A leucine on a helix of the target, beside a second leucine and between a lysine and a short loop, marks the site considered here. The target is 5-formyltetrahydrofolate cyclo-ligase from the Microgenomates group, and the binder is a helical miniprotein of 64 residues. All structures and outcomes below come from computation, and no affinity has been measured.

Target sequence: MIKSDKSKLRKIFQKRRLLLTPAEIRQMNRNICKRILSLESISDKKIAACYLAINNEPDIKTVIDQLIKNKKTVAVCAFFKKLNEYKLVKLSNLENLKIGPYQIPQPSTLTLIDPKDIDLAFIPGLAFSEDGLRLGYGKGVYDRLLTNTKALKFGVCFDFQIIDNFSSESHDLRVDFIITERRIIKTQNI

Starting binder: HVLTPEEEEVRHAVRVVKYFYQQGDGNTEEGDRLRRELKEAAGKDPKRARELFEEYKRLILSSD

A model of the two together, with the target as the first chain:
């Protein structure tokens, strides 16, 4: 996907998102979290990569809180200024966050998590295809951190962000499932 | 003051119609009427404001 096509998709999805009321968005977020928390396939996972929602992403804070309450380790992306790069770090609670580059919240205390240890991932994106391709927002952070992990990978988006075929461009990160407010899709990434 | 769900919806509708106006979306005679009437209703008649916003949504979505 070239940059101009991503820009068009972003505007279309922002339009669709803005026309939903705050109450509708809250219900959609609750439905997504309920679907995630009903999954039996995640009960034996111990270390989950999650995201802290920005802008138009589904808010999964309820899932994060429940994972932490259940003694699972939650990892999120954080920027290390000295290394000029993102790494995975432990998220112990949703308090004491600071704002990193690109307005992404991150923990104030940076305790590294090795990506090889991640066994579960919830991953946002601009769009997902039903065969598991992910179109990212452009910086490739999740692609760099998670492409070669053994984690069971779930794409998380609103249902209108599922689109047909990306025209073969994106090969970086594939997901095994996609979760929306309406359904769970098992992709061909198996 | 904590907004009621109804107040939140109306404030959201006002912000959304302003955003699309600034983007050049729905700037037709009908769109201008809906924005004007929604702005007037927003402080006085929340039920009417929500009805106008639903009509506005249909206008905006039909333009694509």
């Amino acid at each position: 996907m070239i940059k101009s096509d991503k820009s068009k998709l972003r505007k279309i999805f922002q339009k669709r998102r803005l026309l939903l009321t705050p109450a509708e968005i809250r219900q959609m977020n609750r439905n997504i979290c309920k679907r995630i928390l009903s999954l039996e396939s995640i009960s034996d996972k111990k270390i989950a990569a999650c995201y802290l929602a920005i802008n138009n992403e589904p808010d999964i804070k309820t899932v994060i809180d429940q994972l932490i309450k259940n003694k699972k380790t939650v990892a999120v992306c954080a920027f290390f200024k000295k290394l000029n790069e993102y790494k995975l770090v432990k998220l112990s609670n949703l308090e004491n966050l600071k704002i990193g580059p690109y307005q992404i919240p991150q923990p104030s205390t940076l305790t590294l998590i090795d990506p090889k240890d991640i066994d579960l991932a919830f991953i946002p994106g601009l769009a997902f295809s039903e065969d598991g391709l992910r179109l990212g927002y452009g910086k490739g952070v999740y692609d760099r951190l998670l492409t070669n992990t053994k984690a069971l990978k779930f794409g998380v988006c609103f249902d209108f962000q599922i689109i047909d075929n990306f025209s073969s461009e994106s090969h970086d990160l594939r997901v095994d499932f996609i979760i929306t407010e309406r359904r769970i899709i098992k992709t061909q990434n198996i | 003051h904590v907004l009621t769900p109804e107040e939140e919806e109306v404030r959201h509708a006002v912000r959304v119609v302003k955003y699309f106006y600034q983007q050049g979306d729905g700037n037709t005679e009908e769109g201008d009427r809906l924005r004007r009437e929604l702005k007037e209703a927003a402080g006085k008649d929340p039920k009417r404001a929500r009805e106008l916003f639903e009509e506005y949504k249909r206008l905006i979505l039909s333009s694509d």

That leucine is Leu19. In the starting model, the binder's first helix lies along the target from Lys15 to Arg26, while its third helix meets Leu19. Each round mutates the template, the best design so far, and is judged against it.

Round 1 changes Glu8 to Tyr and His12 to Met. Both original residues touch the target's Pro22; Glu8 also forms a salt bridge with its Arg26, and His12 hydrogen-bonds to its backbone at Leu18 and Leu20. After these mutations, the predicted affinity is lower. No reliable pose emerges, plausibly because neither replacement can reproduce those polar bonds.

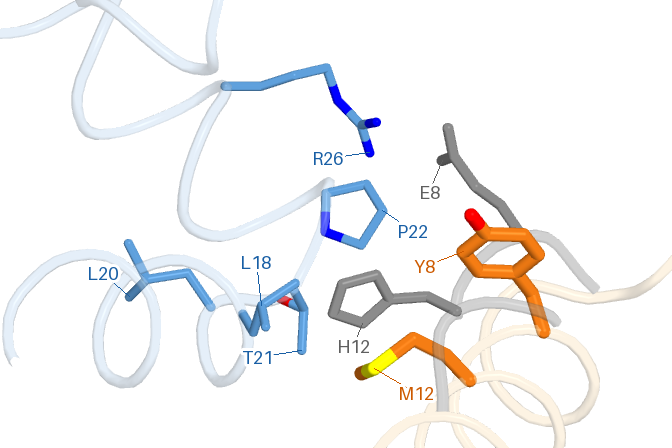
Binder Glu8 to Tyr and His12 to Met near target Leu18, Leu20, Pro22 and Arg26, with old side chains gray, new ones orange and target residues blue. Each close-up shows one of several predicted models, with close polar atoms joined by dashes; only those that persist from model to model count as bonds in the text.

Round 2 changes Glu9 to Ser and Ile60 to Tyr, where the old side chains rest on the target's Thr21 and Leu19, respectively. This binder is predicted to stick worse than the template. Its placement is uncertain, and either mutation could be responsible.

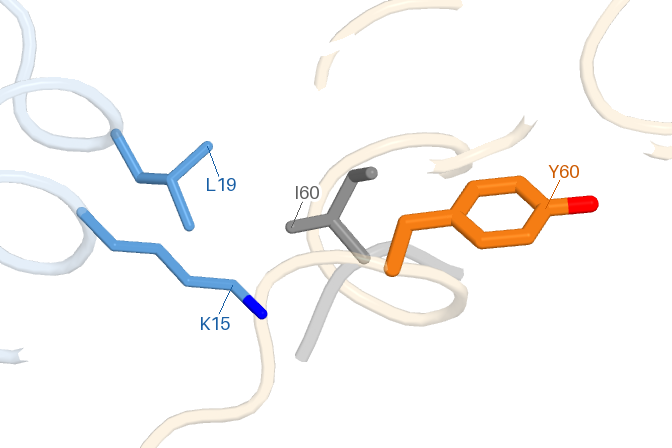
Binder Ile60 to Tyr beside target Lys15 and Leu19.

Round 3 tries Ile60 to Tyr alone, again replacing a contact with the target's Leu19. Carrying it, the binder is expected to bind worse. The pose is again unresolved, but this mutation is evidently enough to do harm, perhaps because the ring is too bulky here.

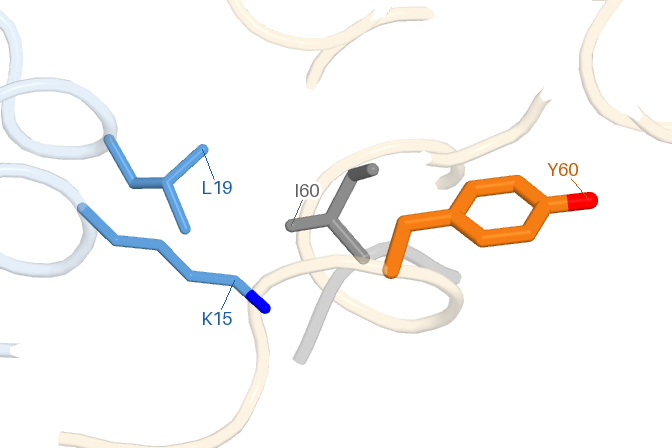
Binder Ile60 to Tyr with target Lys15 and Leu19.

Round 4 changes Asp25 to Ile, at a binder loop position with no consistent target contact. The modelled complex is tighter, and this becomes the template. Ile25 lies against the target's Lys15, probably using the hydrocarbon stem that carries lysine's charge.

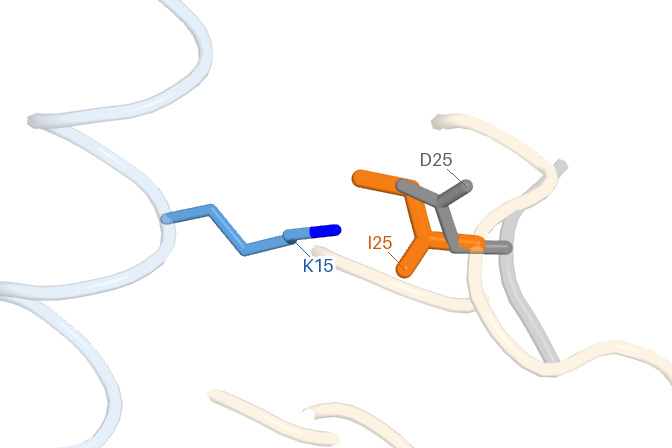
Binder Asp25 to Ile beside target Lys15.

Round 5 changes Val16 to Phe and Phe20 to Asp. Val16 touches the target's Leu18, and Phe20 spans its Lys15, Leu18 and Leu19. The computed affinity is much lower, with no dependable pose. Putting a charge against two leucines is a likely cost, though the larger residue at 16 may contribute.

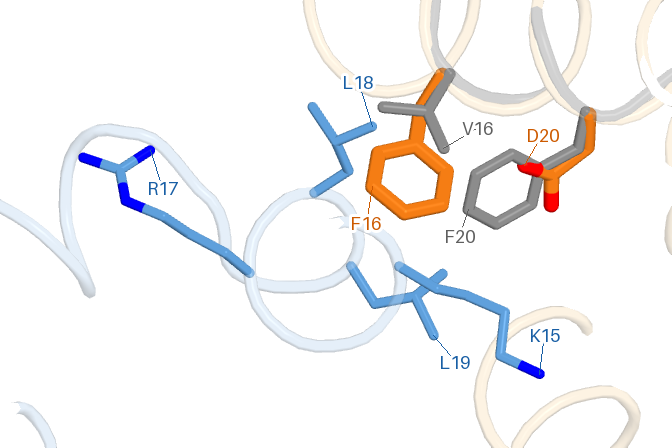
Binder Val16 to Phe and Phe20 to Asp near target Lys15, Arg17, Leu18 and Leu19.

Round 6 changes Ile25 to Asn and Lys57 to Leu. Ile25 covers the target's Lys15, while Lys57 touches its Leu19, bonds to that residue's backbone and pairs with its Glu24. The variant is predicted to stick far worse. It cannot be placed with confidence; both the loop's nonpolar contact and the lysine's polar bonds are presumably forfeited.

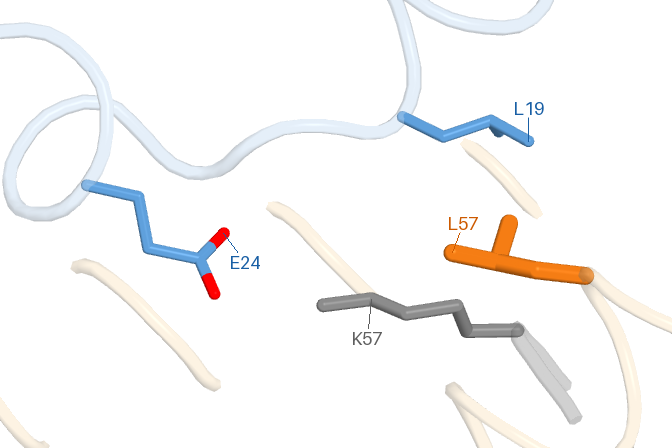
Binder Lys57 to Leu near target Leu19 and Glu24.

Round 7 changes Glu8 to Leu and His12 to Ile, replacing the partners of the target's Arg26, Pro22 and backbone at Leu18 and Leu20. With these, the binder is expected to bind worse. It adopts a different pose, with Leu8 on the target's Glu24 and Gln27, and Ile12 on its Leu20, Met28 and Phe160. The lost polar bonds may have helped fix the helix in position.

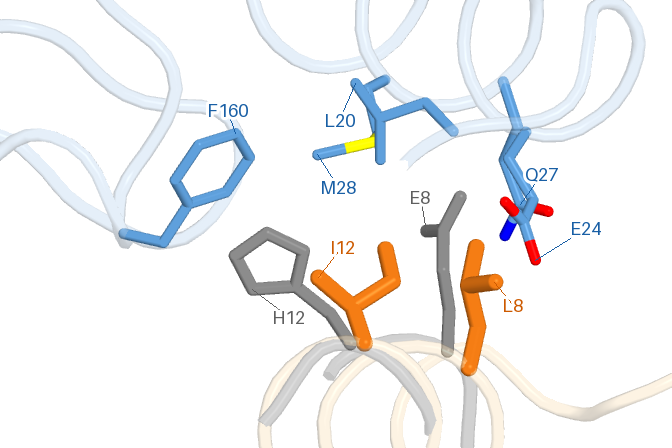
Binder Glu8 to Leu and His12 to Ile, old binder overlaid, near target Leu20, Glu24, Gln27, Met28 and Phe160.

Round 8 changes Ile25 to Val, Lys57 to Tyr, Ile60 to Lys and Asp64 to Arg. Among them, the old residues contact the target's Lys15, Leu19 and Glu24, with Asp64 forming a salt bridge to Lys15. The predicted complex is far weaker and has no settled pose. New positive charges near Lys15 could repel it, but no single cause can be assigned.

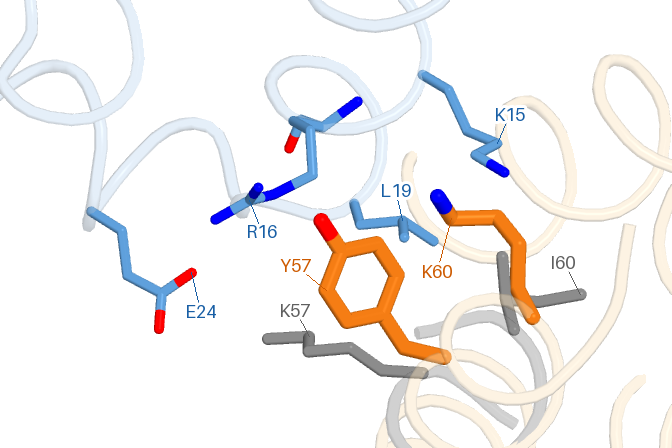
Binder Lys57 to Tyr and Ile60 to Lys near target Lys15, Arg16, Leu19 and Glu24.

Round 9 changes only Glu8 to Gln, at the position that touches the target's Pro22 and pairs with its Arg26. The predicted affinity falls. Gln8 hydrogen-bonds to Arg26 but loses the salt bridge and the proline contact. Since the two side chains are similar in size, the charge probably matters.

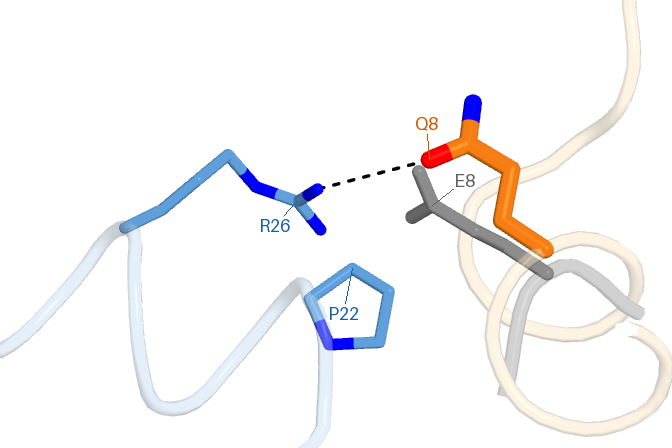
Binder Glu8 to Gln beside target Pro22 and Arg26.

Round 10 changes Glu8 to Arg, Val16 to Ile, Phe20 to Asn and Asp64 to His. The originals pair with the target's Arg26 and Lys15 and cover its Pro22, Leu18 and Leu19. In the prediction, this binder sticks far worse. No trustworthy pose remains, consistent with giving up salt bridges and aromatic packing together.

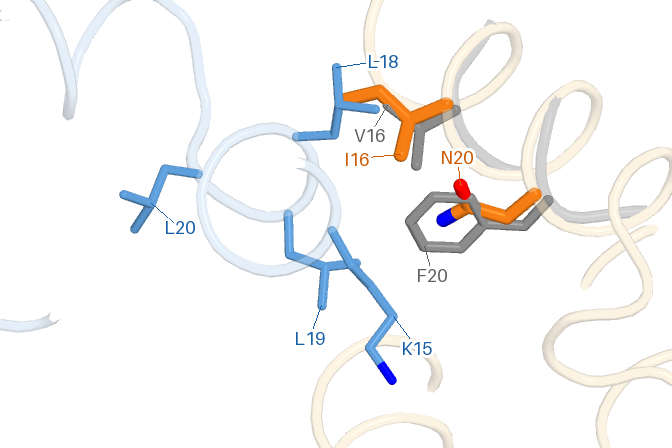
Binder Val16 to Ile and Phe20 to Asn near target Lys15, Leu18, Leu19 and Leu20.

Round 11 changes Glu9 to Phe, Phe20 to Leu, Leu61 to Gln and Asp64 to Gly. These positions meet the target's Thr21, Lys15, Leu18 and Leu19. Carrying all four, the binder is expected to bind far worse. Its position is unclear, though thinner nonpolar cover over Leu19 is one possible cause.

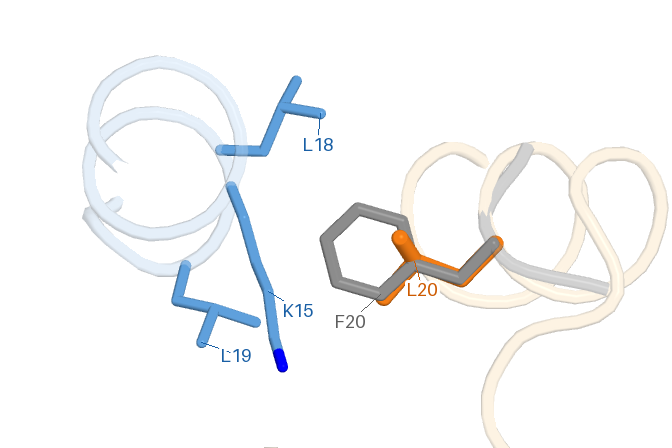
Binder Phe20 to Leu near target Lys15, Leu18 and Leu19.

Round 12 changes Pro5 to Arg and Phe53 to Tyr. Pro5 makes no lasting target contact, and Phe53 leans on the target's Leu19. The computed complex is tighter, so both mutations enter the template. Tyr53 keeps that contact, reaches the target's Thr21 and hydrogen-bonds to the Leu19 backbone, a bond Lys57 now gives up. Arg5 lies against the target's Arg26 despite their like charges. Binder Glu9 moves from the target's Thr21 to its Ala23 backbone, and binder Val16 leaves Leu18. The new hydroxyl is an appealing explanation, but it is not tested alone.

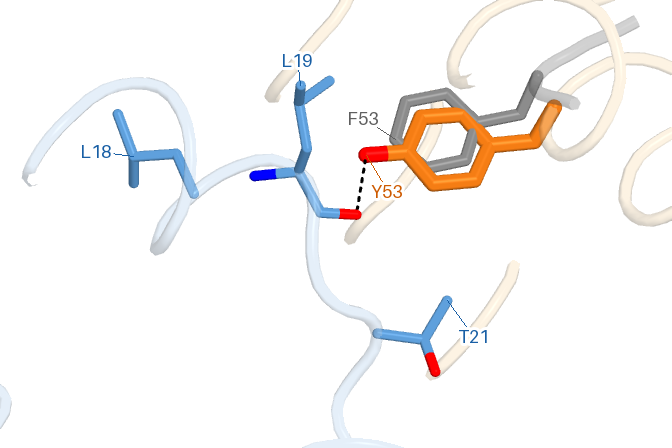
Binder Phe53 to Tyr near target Leu18, Leu19 and Thr21.

Round 13 changes Lys57 to Thr, where the lysine touches the target's Leu19 and pairs with its Glu24. The predicted affinity drops. Thr57 still reaches Leu19, which points to the missing salt bridge as the cost, even though binder Glu54 no longer sits close to the like-charged Glu24.

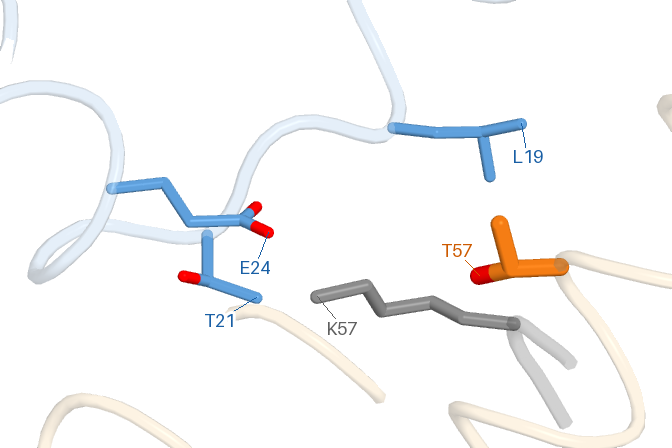
Binder Lys57 to Thr near target Leu19, Thr21 and Glu24.

Round 14 changes Asp64 to Leu, replacing the terminal salt bridge to the target's Lys15. This binder is predicted to stick better and becomes the template. Leu64 rests against Lys15, suggesting that covering the lysine's stem is worth more than an exposed charge pair. Shifts elsewhere may also count: binder Glu9 gains the target's Pro22, Ala23 and Arg26, while Tyr53 loses its packing on Leu19.

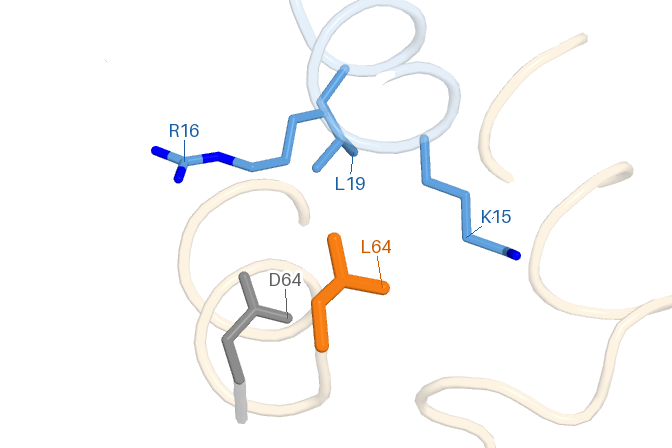
Binder Asp64 to Leu near target Lys15, Arg16 and Leu19.

Round 15 changes His12 to Tyr, Arg15 to Glu, Pro46 to Ala and Arg50 to Met. Of these binder residues, only His12 steadily engages the target, at Pro22 and the backbone of Leu18 and Leu20. The variant is expected to bind better, and all four mutations are kept. Tyr12 preserves the backbone bonds and lies across Leu18, Thr21 and Pro22. Met50 grazes Thr21, Glu15 and Ala46 stay clear, and Glu9 trades Pro22 and Arg26 for Thr21. The broader ring may explain the gain, although its share is not isolated.

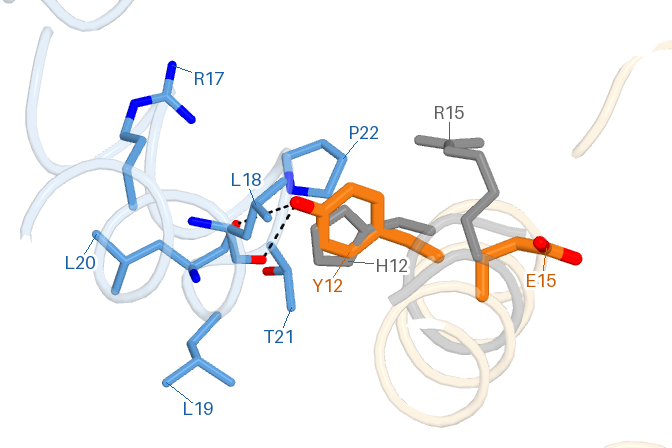
Binder His12 to Tyr and Arg15 to Glu beside the target stretch from Arg17 to Pro22.

Round 16 changes Arg5 to Pro, Tyr12 to His, Tyr53 to Phe and Leu64 to Asp, restoring starting residues at positions that touch the target's Arg26, Leu18 to Pro22, and Lys15. The modelled complex is weaker. Pro5 leaves Arg26, His12 misses Thr21, Phe53 lacks the backbone bond, and Asp64 pairs with Lys15 again. Renewed contacts from binder Val16, Lys57 and Ile60 apparently do not compensate, which supports the template's four residues as a group.

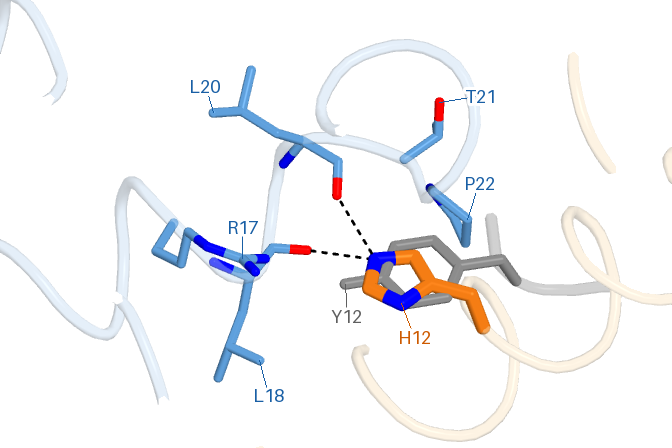
Binder Tyr12 to His near target Arg17, Leu18, Leu20, Thr21 and Pro22.

Round 17 changes Glu8 to Lys, Glu9 to Asp, Phe20 to Leu and Ile25 to Leu. Glu8 meets the target's Pro22 and Arg26, Glu9 bonds to its Thr21 and Ala23, Phe20 covers its Lys15 and Leu19, and Ile25 touches Lys15. The predicted affinity is much lower. Lys8 and Leu25 disengage, Asp9 takes over Arg26, the binder's Leu20 reaches only Leu18, and Tyr12 loses its bond to the target's Leu20. One replacement salt bridge seems unable to offset such widespread losses.

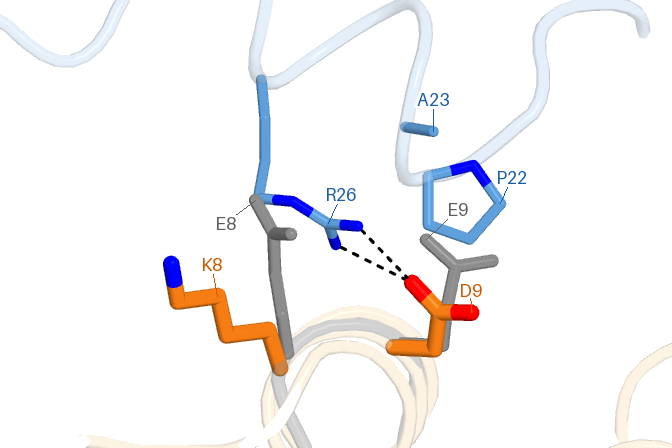
Binder Glu8 to Lys and Glu9 to Asp, old binder overlaid, near target Pro22, Ala23 and Arg26.

Round 18 changes Glu8 to Gln and Phe20 to Pro, at positions facing the target's Pro22 and Arg26, and its Lys15 and Leu19. This binder is predicted to stick far worse, with no credible pose. Gln8 was already unfavorable alone, and proline probably adds to that by removing the ring and disturbing the helix.

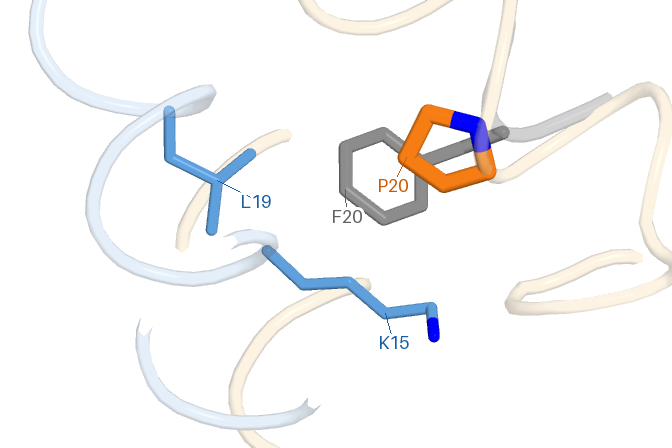
Binder Phe20 to Pro beside target Lys15 and Leu19.

The best design is the template from round 15, predicted to bind far better than the start, with a confidently modelled interface. It carries Arg5, Tyr12, Glu15, Ile25, Ala46, Met50, Tyr53 and Leu64.

Final binder: HVLTREEEEVRYAVEVVKYFYQQGIGNTEEGDRLRRELKEAAGKDAKRAMELYEEYKRLILSSL

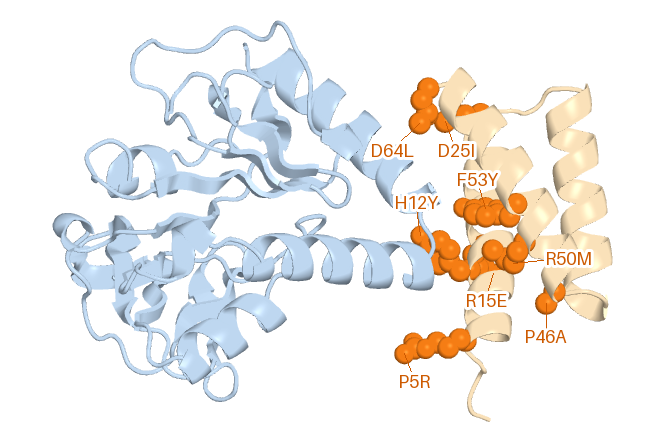
The final complex, with the target pale blue, the binder pale orange and side chains that differ from the start as orange spheres.

The predictions favor a nonpolar cradle around the target's Leu19, built from binder Phe20, Ile60 and Leu61, with Tyr19 covering the neighboring Leu18. They favor aliphatic side chains at binder positions 25 and 64 against the target's Lys15. Along the target's backbone from Leu18 to Leu20, they favor rings that also hydrogen-bond, as Tyr12 and Tyr53 do, though both arrived with other mutations. At the edges, the preferred residues are binder Glu8 opposite the target's Arg26 and Lys57 opposite its Glu24, with Glu9 bonding to Thr21 and Ala23.

The same predictions argue against neutralizing position 8, shortening Lys57 to threonine or putting tyrosine at 60. Replacing Phe20, or making position 12 purely nonpolar, also looks risky: every such variant fares worse in the models, although each carries other mutations too.